Changing a nanobody against a Thermoproteota protein

The target is the UDP-3-O-[3-hydroxymyristoyl] glucosamine N-acyltransferase non-repeat region domain-containing protein from a Thermoproteota archaeon.

Target sequence, possibly a single domain: MTFTNDMYPRAVSDSWEICKTLVKKGASIGANATIICNTTLGEYCMIGSGAVVTRDVPAHGLVVGNPARLVGYVCKCGQPLKDEISRDDKSIKMQCSKCNNETVISIKK

Starting nanobody, numbered sequentially along the chain: QVQLVESGGALVQPGGSLRLSCAASGFTISNNYMRWYRQAPGKEREWVAGMMFILDSTSYEDSVKGRFTISRDDARNTVYLQMNSLKPEDTAVYYCNVLSSAEYWGQGTQVTVSS

This is the structural model for those sequences.
Amino acid sequence: MTFTNDMYPRAVSDSWEICKTLVKKGASIGANATIICNTTLGEYCMIGSGAVVTRDVPAHGLVVGNPARLVGYVCKCGQPLKDEISRDDKSIKMQCSKCNNETVISIKK
Amino acid sequence: QVQLVESGGALVQPGGSLRLSCAASGFTISNNYMRWYRQAPGKEREWVAGMMFILDSTSYEDSVKGRFTISRDDARNTVYLQMNSLKPEDTAVYYCNVLSSAEYWGQGTQVTVSS
Repeated sequence: MTFTNDMYPRAVSDSWEICKTLVKKGASIGANATIICNTTLGEYCMIGSGAVVTRDVPAHGLVVGNPARLVGYVCKCGQPLKDEISRDDKSIKMQCSKCNNETVISIKK
Repeated sequence: QVQLVESGGALVQPGGSLRLSCAASGFTISNNYMRWYRQAPGKEREWVAGMMFILDSTSYEDSVKGRFTISRDDARNTVYLQMNSLKPEDTAVYYCNVLSSAEYWGQGTQVTVSS
């Protein structure tokens, strides 16, 4: 995996701006993934192998590709969340088919 | 901008088959979690089936397993729901849905299963 720390990398620049990536609890980062600085990797998110992350990843989010896109959600145990139990205007409650943990994911209206 | 347009809803007899289509624009279906929901008169909208393309993974609500199949045509950016062995209780408006950081819905297509 590769983290970058210069938002504007140029060989002739006389100035530097250091930016940070925040990796929250339980985040999984796949092999050869690149994480652009100034991003937050939400808790228990999963970054697919070879992904190039250019923006924040929500908690439990599964992102893949270049540029990385949110393609689904995962349980804290790592299994894809497929089974919806209930929902309201702001969130969906999902249940893991393997460990039965319930996960609430936030959605924008 | 994201749009989902369902089509293919019809009146069919019990035991019949029907294929619904969901044409997507403003995003690529192969990078997203695509789902089908349905809403019968007087009931809440319920999840029916989902496809996470990148994981090659499909899932179905128990009452439709073995009868309904979700599929896709990436070239047409379209998701399908093949519905076989239809029953009167499958009568509903069927909605296409995409879940990403935001959630988007189609307008729905009416399926009526009646003799």

All structures and binding effects described here are predicted by computation, and none is measured.

The first design makes the swap p.Ser59Gln in the binder's CDR2. The starting nanobody, the running best for now, has no reliable pose on the target, so Ser59 has no known partner. Incorporating the swap is predicted to reduce affinity. The variant cannot be placed reliably either, so contacts offer no explanation, and Ser59 stays.

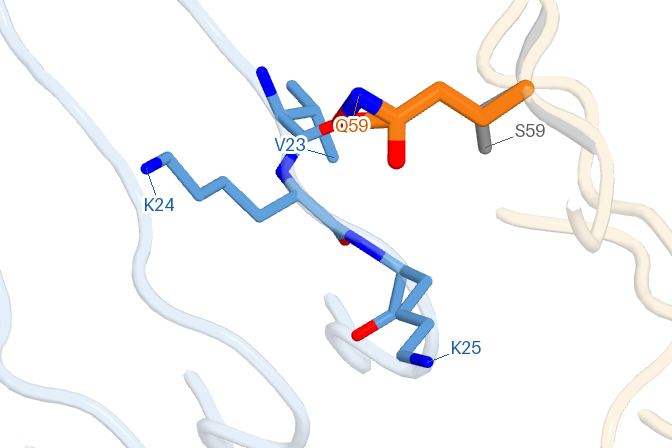
The p.Ser59Gln swap near target Val23, Lys24 and Lys25, with the old binder laid onto the new pose, the old side chain gray, the new one orange and target residues blue. The close-ups each come from a single predicted structure, whose polar contacts are dashed; the discussion ignores those that don't recur across predictions.

Next comes p.Leu99Lys, which puts a positive charge in CDR3 in place of a leucine with no assignable contacts. Following the swap, the complex shows impaired predicted binding. The pose remains uncertain, leaving the cause unknown, and Leu99 is kept.

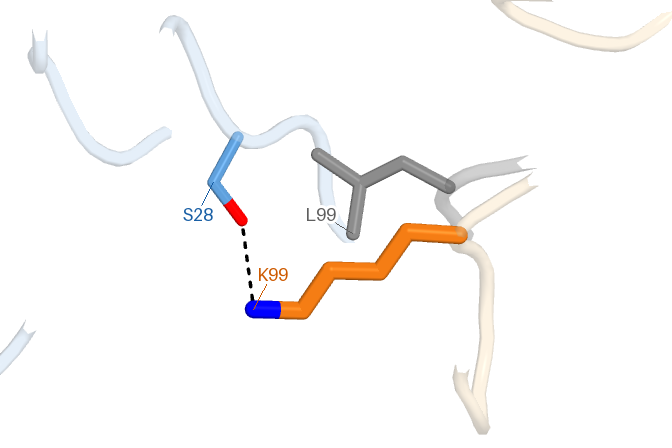
The p.Leu99Lys swap near target Ser28, with the old binder laid onto the new pose.

The third design pairs p.Leu55Phe in CDR2 with p.Glu103Asp in CDR3, again at residues without established partners. The binder carrying both is predicted to underperform the running best. With no trustworthy pose, neither the added ring nor the shortened acid can be blamed, and both are dropped.

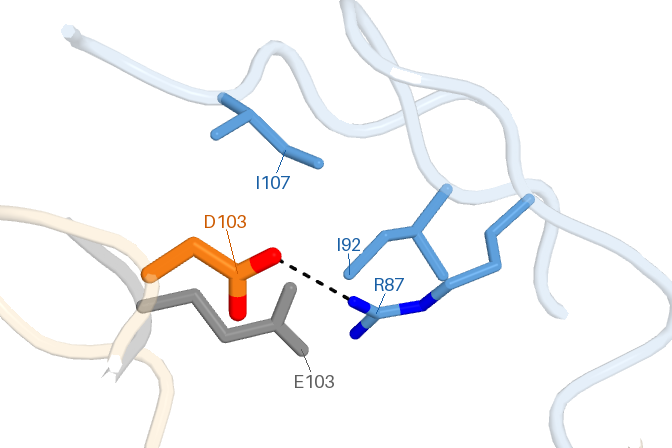
The p.Glu103Asp swap with target Arg87, Ile92 and Ile107.

Still working from the unplaced starting binder, the fourth design combines p.Met52Tyr in CDR2 and p.Ser101Leu in CDR3. Incorporating them is predicted to boost affinity, and a credible pose appears. Binder Tyr52 rests against target Gly72, Pro80, Leu81 and Lys82, and hydrogen-bonds to the backbone of target Tyr73 and Leu81. Binder Leu101 lies against target Pro58 and Leu70, with a backbone hydrogen bond to target Lys108. Tyrosine's ring and hydroxyl plausibly anchor the complex, though the swaps share the credit. This becomes the running best.

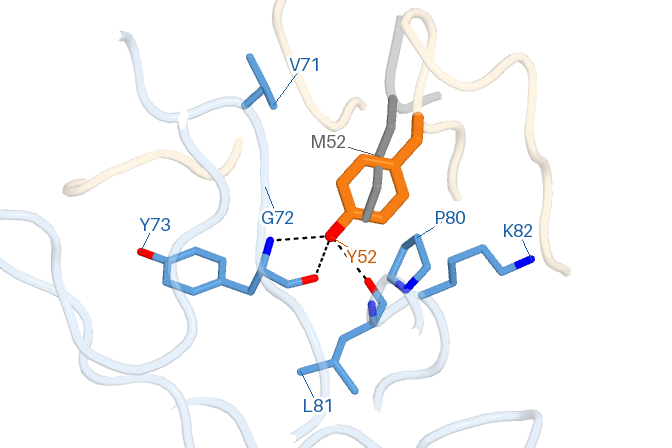
The p.Met52Tyr swap with target Val71, Gly72, Tyr73, Pro80, Leu81 and Lys82.

The fifth design carries p.Arg35Pro, p.Ser57Val, p.Leu99Ile and p.Glu103Asp. In the running best, binder Arg35 forms a salt bridge with target Glu84 while sitting near the like-charged target Arg87, and binder Ser57 hydrogen-bonds to target Lys82. Binder Leu99 contacts target Tyr73 and Ile92, and binder Glu103 pairs with target Arg87 and touches target Ile107. Following these swaps, predicted binding is severely impaired and the pose dissolves. Proline and valine cannot supply the old polar interactions, and aspartate has less reach, so several losses may add up. None is kept.

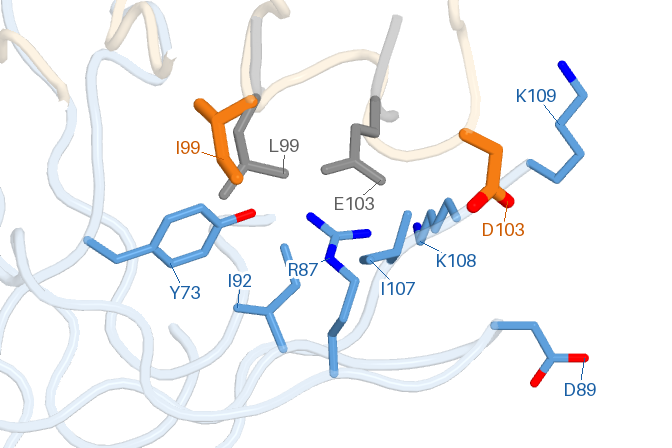
The p.Leu99Ile and p.Glu103Asp swaps, laid onto the earlier pose, with target Tyr73, Arg87, Ile92 and Ile107 among the residues drawn.

The sixth design makes one swap, p.Tyr33Leu, in CDR1. Binder Tyr33 leans on target Lys82 and hydrogen-bonds to its backbone. The binder carrying leucine is predicted to outperform the running best. Leu33 only grazes target Val71, Leu81 and Met94, but binder Ser57 now nestles against target Lys82 and binder Ser59 gains a hydrogen bond to target Asp83. A smaller, nonpolar side chain may suit this greasy patch and let CDR2 settle closer. Leu33 is carried forward.

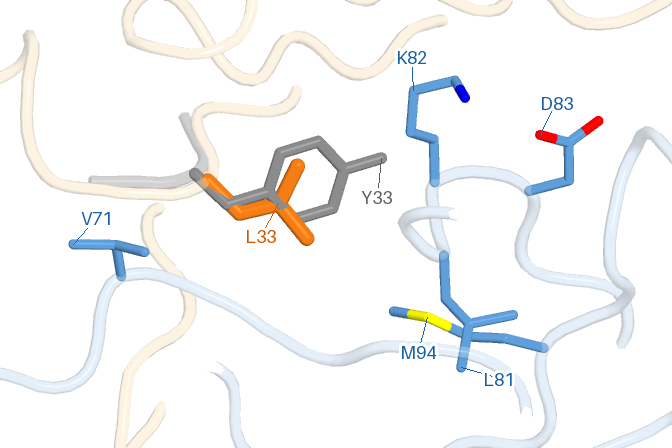
The p.Tyr33Leu swap with target Val71, Leu81, Lys82, Asp83 and Met94.

In CDR3, the seventh design introduces p.Ser100Tyr and p.Leu101Gly. Binder Ser100 makes a backbone hydrogen bond to target Tyr73, and Leu101 contacts target Pro58, Leu70 and Lys108. Incorporating the pair is expected to boost affinity. Tyr100 lies along target Arg69 and hydrogen-bonds to it, while Gly101 bonds backbone to backbone with target Leu70. Binder Leu33 gains a similar bond to target Val71 and packing against target Lys82, and binder Leu99 trades target Ile92 for Leu70. Glycine's flexibility may help the loop align with this target strand. Both swaps are kept.

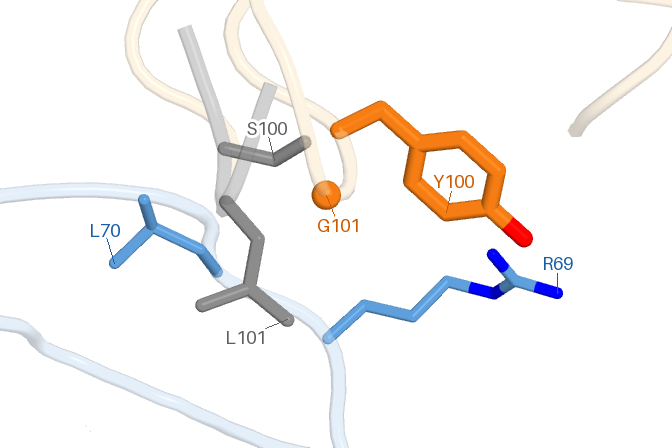
The p.Leu101Gly and p.Ser100Tyr swaps with target Arg69 and Leu70, the old binder laid onto the new pose.

The eighth design tries p.Leu33Phe and p.Glu103Trp. Binder Leu33 contacts target Val71 and Lys82, and binder Glu103 holds the salt bridge to target Arg87. Following these swaps, modelled binding is much weaker, with no dependable pose. Tryptophan removes the charge pairing, a likely cost. Phenylalanine's part is unclear, since the similarly sized tyrosine allowed a pose earlier. The running best stands.

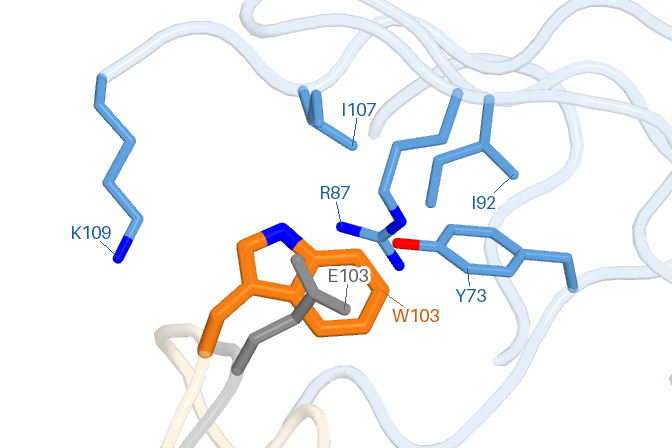
The p.Glu103Trp swap, laid onto the earlier pose, with target Tyr73, Arg87, Ile92, Ile107 and Lys109.

The ninth design brings p.Tyr52Trp and p.Glu103Lys. Binder Tyr52 sits among target Gly72, Pro80, Leu81 and Lys82 with its hydrogen bonds to the target backbone, and Glu103 still pairs with target Arg87. This binder is predicted to underperform the running best by a wide margin, and it cannot be placed reliably. Tryptophan is bulkier and lacks the hydroxyl, while lysine would face a like charge. Either could be responsible, and both are discarded.

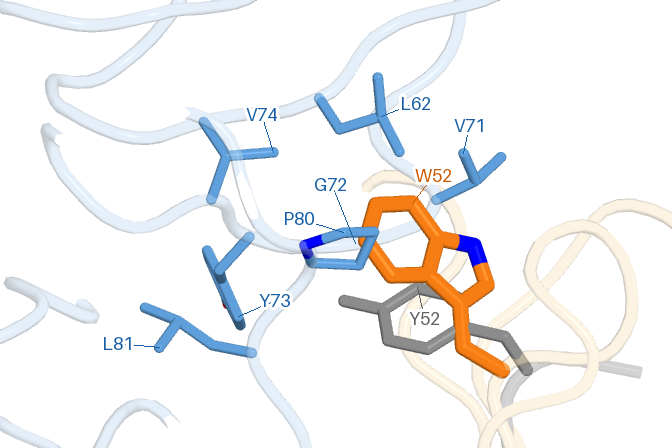
The p.Tyr52Trp swap, laid onto the earlier pose, with target Leu62, Val71 to Val74, Pro80 and Leu81.

The tenth design combines p.Arg35Trp, p.Tyr52Leu and p.Ser57Leu. These binder positions supply, respectively, the salt bridge to target Glu84, the ring beside target Pro80 and Leu81, and a hydrogen bond and packing with target Lys82. Incorporating all three is predicted to reduce affinity sharply, and the pose is lost. Hydrophobic bulk probably cannot substitute for these polar interactions, although the individual costs are unknown. The running best is unchanged.

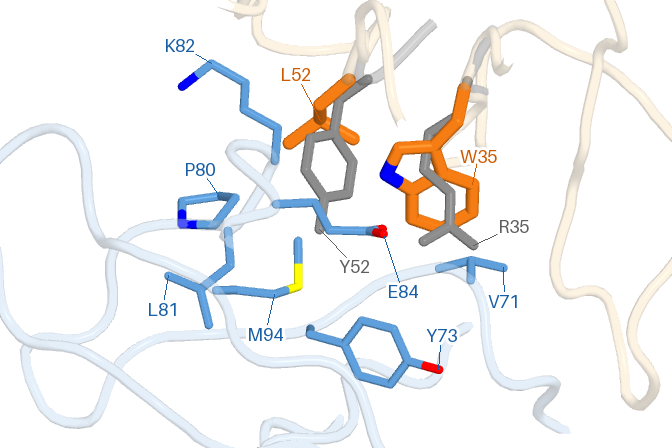
The p.Tyr52Leu and p.Arg35Trp swaps, laid onto the earlier pose, with target Pro80, Leu81, Lys82 and Glu84 among the residues drawn.

The eleventh design makes p.Leu33Tyr and p.Ser57His. Both old residues touch target Lys82, with Ser57 hydrogen-bonding to it, and Leu33 also bonds to the backbone of target Val71. Following the swaps, predicted binding is greatly impaired. Tyr33 regains its bond to the target Lys82 backbone but gives up the one to Val71, and His57 meets Lys82 without a hydrogen bond. Binder Arg35 loses its salt bridge to target Glu84, binder Tyr52 its packing on target Leu81, and binder Ser59 its bond to target Asp83. The larger side chains may wedge this region apart, echoing the earlier preference for Leu33. Neither is kept.

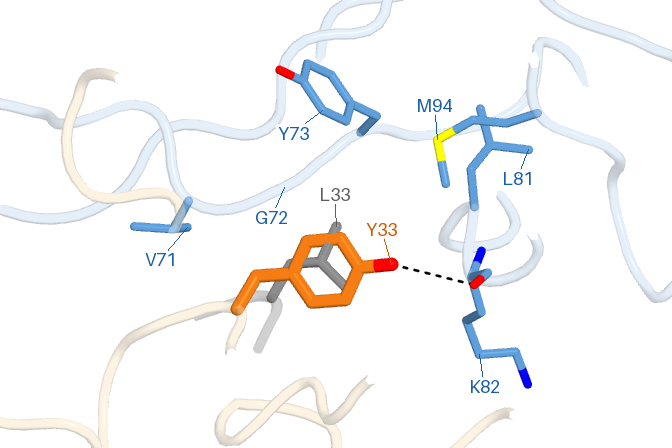
The p.Leu33Tyr swap with target Val71, Gly72, Tyr73, Leu81, Lys82 and Met94.

The twelfth design carries p.Asn31Tyr, p.Met34Phe, p.Ile54Gly and p.Ser57Asn. Binder Asn31 brushes target Val71, binder Met34 and Ile54 have no lasting target contact, and Ser57 engages target Lys82. This binder is predicted to outperform the running best. Tyr31 is just as lightly engaged, Phe34 and Gly54 remain out of steady contact, and Asn57 preserves the hydrogen bond and packing. The contacts do not explain the gain, which might come from loop shape. All four swaps go forward.

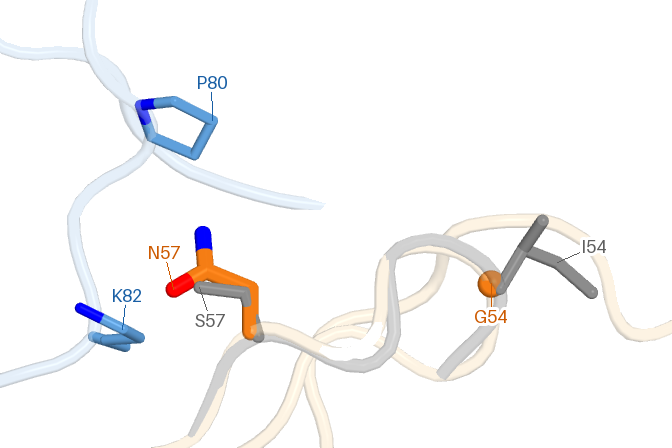
The p.Ser57Asn and p.Ile54Gly swaps with target Pro80 and Lys82.

The thirteenth design makes p.Leu55Asp, p.Asn57Ser and p.Tyr100Glu. Binder Leu55 skims target Pro80, Asn57 bonds to and rests on target Lys82, and Tyr100 lies against target Arg69. Incorporating these swaps is predicted to boost affinity. Glu100 keeps the packing and adds a salt bridge to target Arg69, Ser57 retains the hydrogen bond, and Asp55 has no steady partner. The new charge pair is the likeliest reason, though it is not tested alone. This becomes the running best.

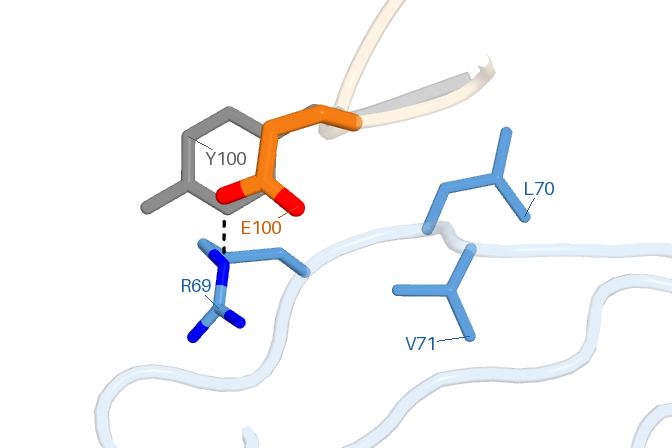
The p.Tyr100Glu swap with target Arg69, Leu70 and Val71.

The fourteenth design tries p.Thr28Val and p.Thr58Asp, at binder residues that lightly touch target Arg69 and Lys82, respectively. Following the swaps, computed binding is far weaker. Val28 has no steady contact, and Asp58 forms no salt bridge with the nearby lysine. Binder Ser57 gains packing on target Lys82, but binder Asn32 loses it on target Val71 and binder Tyr37 on target Arg87. These indirect changes only partly explain so large a drop. Both threonines stay.

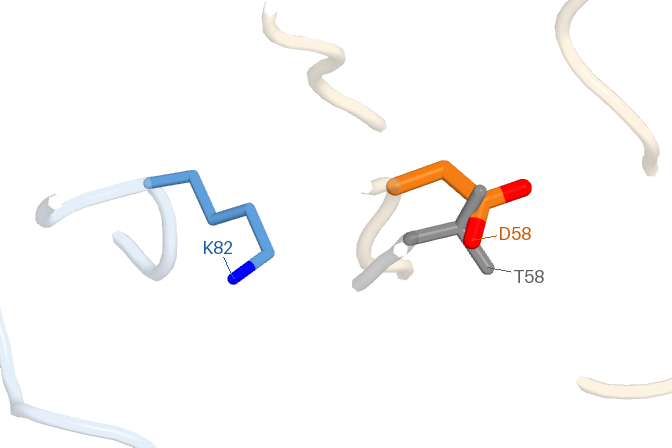
The p.Thr58Asp swap with target Lys82.

The fifteenth design pairs p.Tyr31Phe with p.Ser59Thr. In the running best, Tyr31 rests on target Leu62, while Ser59 touches target Lys82 and hydrogen-bonds to target Asp83. The binder carrying these conservative swaps is predicted to underperform the running best by far. Phe31 moves to target Val71, and Thr59 merely grazes Asp83. Binder Asp55 gains a salt bridge to target Lys82 and binder Glu103 meets target Ile107. However, binder Asn32 loses its packing and Leu33 its backbone bond at target Val71, and binder Trp47 leaves target Asp83. Small changes in shape seem enough to unseat the binder's neighboring residues, and neither swap is kept.

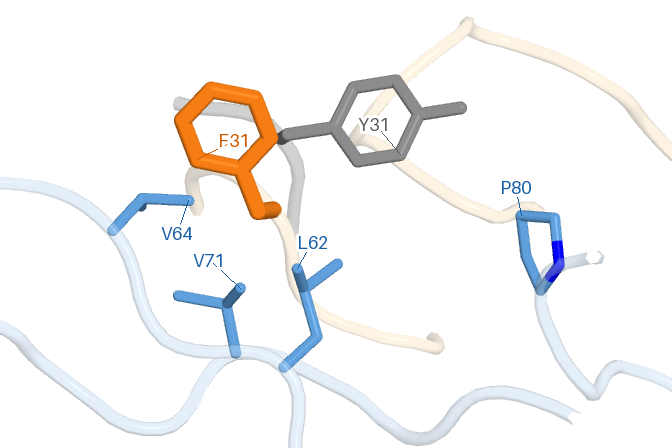
The p.Tyr31Phe swap with target Leu62, Val64, Val71 and Pro80.

The sixteenth design makes p.Thr28Ser, p.Leu33Ala, p.Tyr52Ser and p.Ser59Gly. Binder Thr28 brushes target Arg69, while Leu33, Tyr52 and Ser59 all contact target Lys82 and also hydrogen-bond to target Val71, Tyr73 and Leu81, and Asp83, respectively. Incorporating the set is predicted to reduce affinity drastically, and no convincing pose remains. Every side chain shrinks, which probably strips too much from the center of the interface. The swaps are dropped.

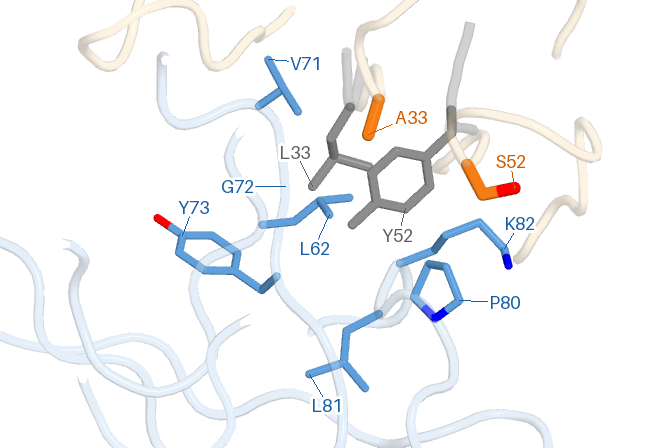
The p.Tyr52Ser and p.Leu33Ala swaps, laid onto the earlier pose, with target Leu62, Val71 to Tyr73 and Pro80 to Lys82.

The seventeenth design introduces p.Asn32Phe and p.Gly50Gln. Binder Asn32 sits against target Val71, and binder Gly50 just reaches target Lys82. Following the swaps, predicted binding is strongly impaired. Phe32 still contacts Val71 and Gln50 hydrogen-bonds to the Lys82 backbone, but the pose shifts. Binder Tyr31, Asp55 and Leu99 gain contacts with target Val71, Lys82 and Ile92, respectively. Meanwhile binder Leu33 loses its backbone bond to target Val71, and binder Tyr37 its packing on target Glu84 and Arg87. The added bulk probably displaces the binder, and neither swap is kept.

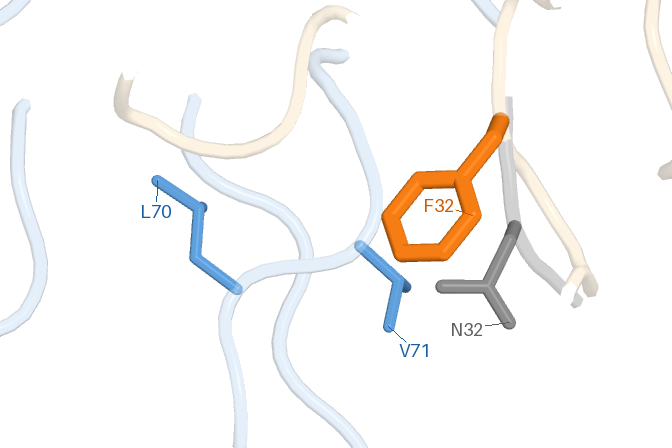
The p.Asn32Phe swap with target Leu70 and Val71.

The overall best is the thirteenth design, which has a confidently modelled interface and is predicted to bind far better than the start. It carries p.Asn31Tyr, p.Tyr33Leu, p.Met34Phe, p.Met52Tyr, p.Ile54Gly, p.Leu55Asp, p.Ser100Glu and p.Ser101Gly.

Its sequence is: QVQLVESGGALVQPGGSLRLSCAASGFTISYNLFRWYRQAPGKEREWVAGMYFGDDSTSYEDSVKGRFTISRDDARNTVYLQMNSLKPEDTAVYYCNVLEGAEYWGQGTQVTVSS

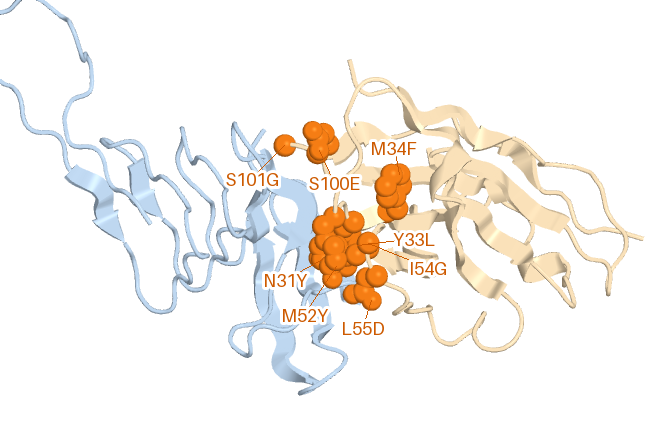
The whole final complex, with the target pale blue, the binder pale orange and side chains that differ from the start as orange spheres.

The predictions favor a binder that grips both the target strand from Arg69 to Tyr73 and the stretch from Pro80 to Arg87. Binder Tyr52 bridges them, offering a ring for packing and a hydroxyl for the target backbone. Along the strand, the favored residues are a modest hydrophobic side chain at binder Leu33, another at Leu99, and a flexible Gly101, with Leu33 and Gly101 making backbone hydrogen bonds. Binder Tyr31 and Asn32 add packing on target Leu62 and Val71.

Around this center, the predictions favor complementary charges: binder Glu100 for target Arg69, Glu103 for target Arg87, and Arg35 for target Glu84. Small polar residues suit target Lys82 and Asp83, with serine or asparagine at binder position 57 and serine at 59. The binder's framework helps too, as Tyr37, Trp47 and Trp105 together cover target Asp83, Glu84 and Arg87.

The predictions disfavor replacing Tyr52, disturbing the charge pairs, restoring tyrosine at binder position 33, or adding bulk at 32 and 50. Most of these lessons come from combined swaps, so they identify risky changes without assigning each its own cost.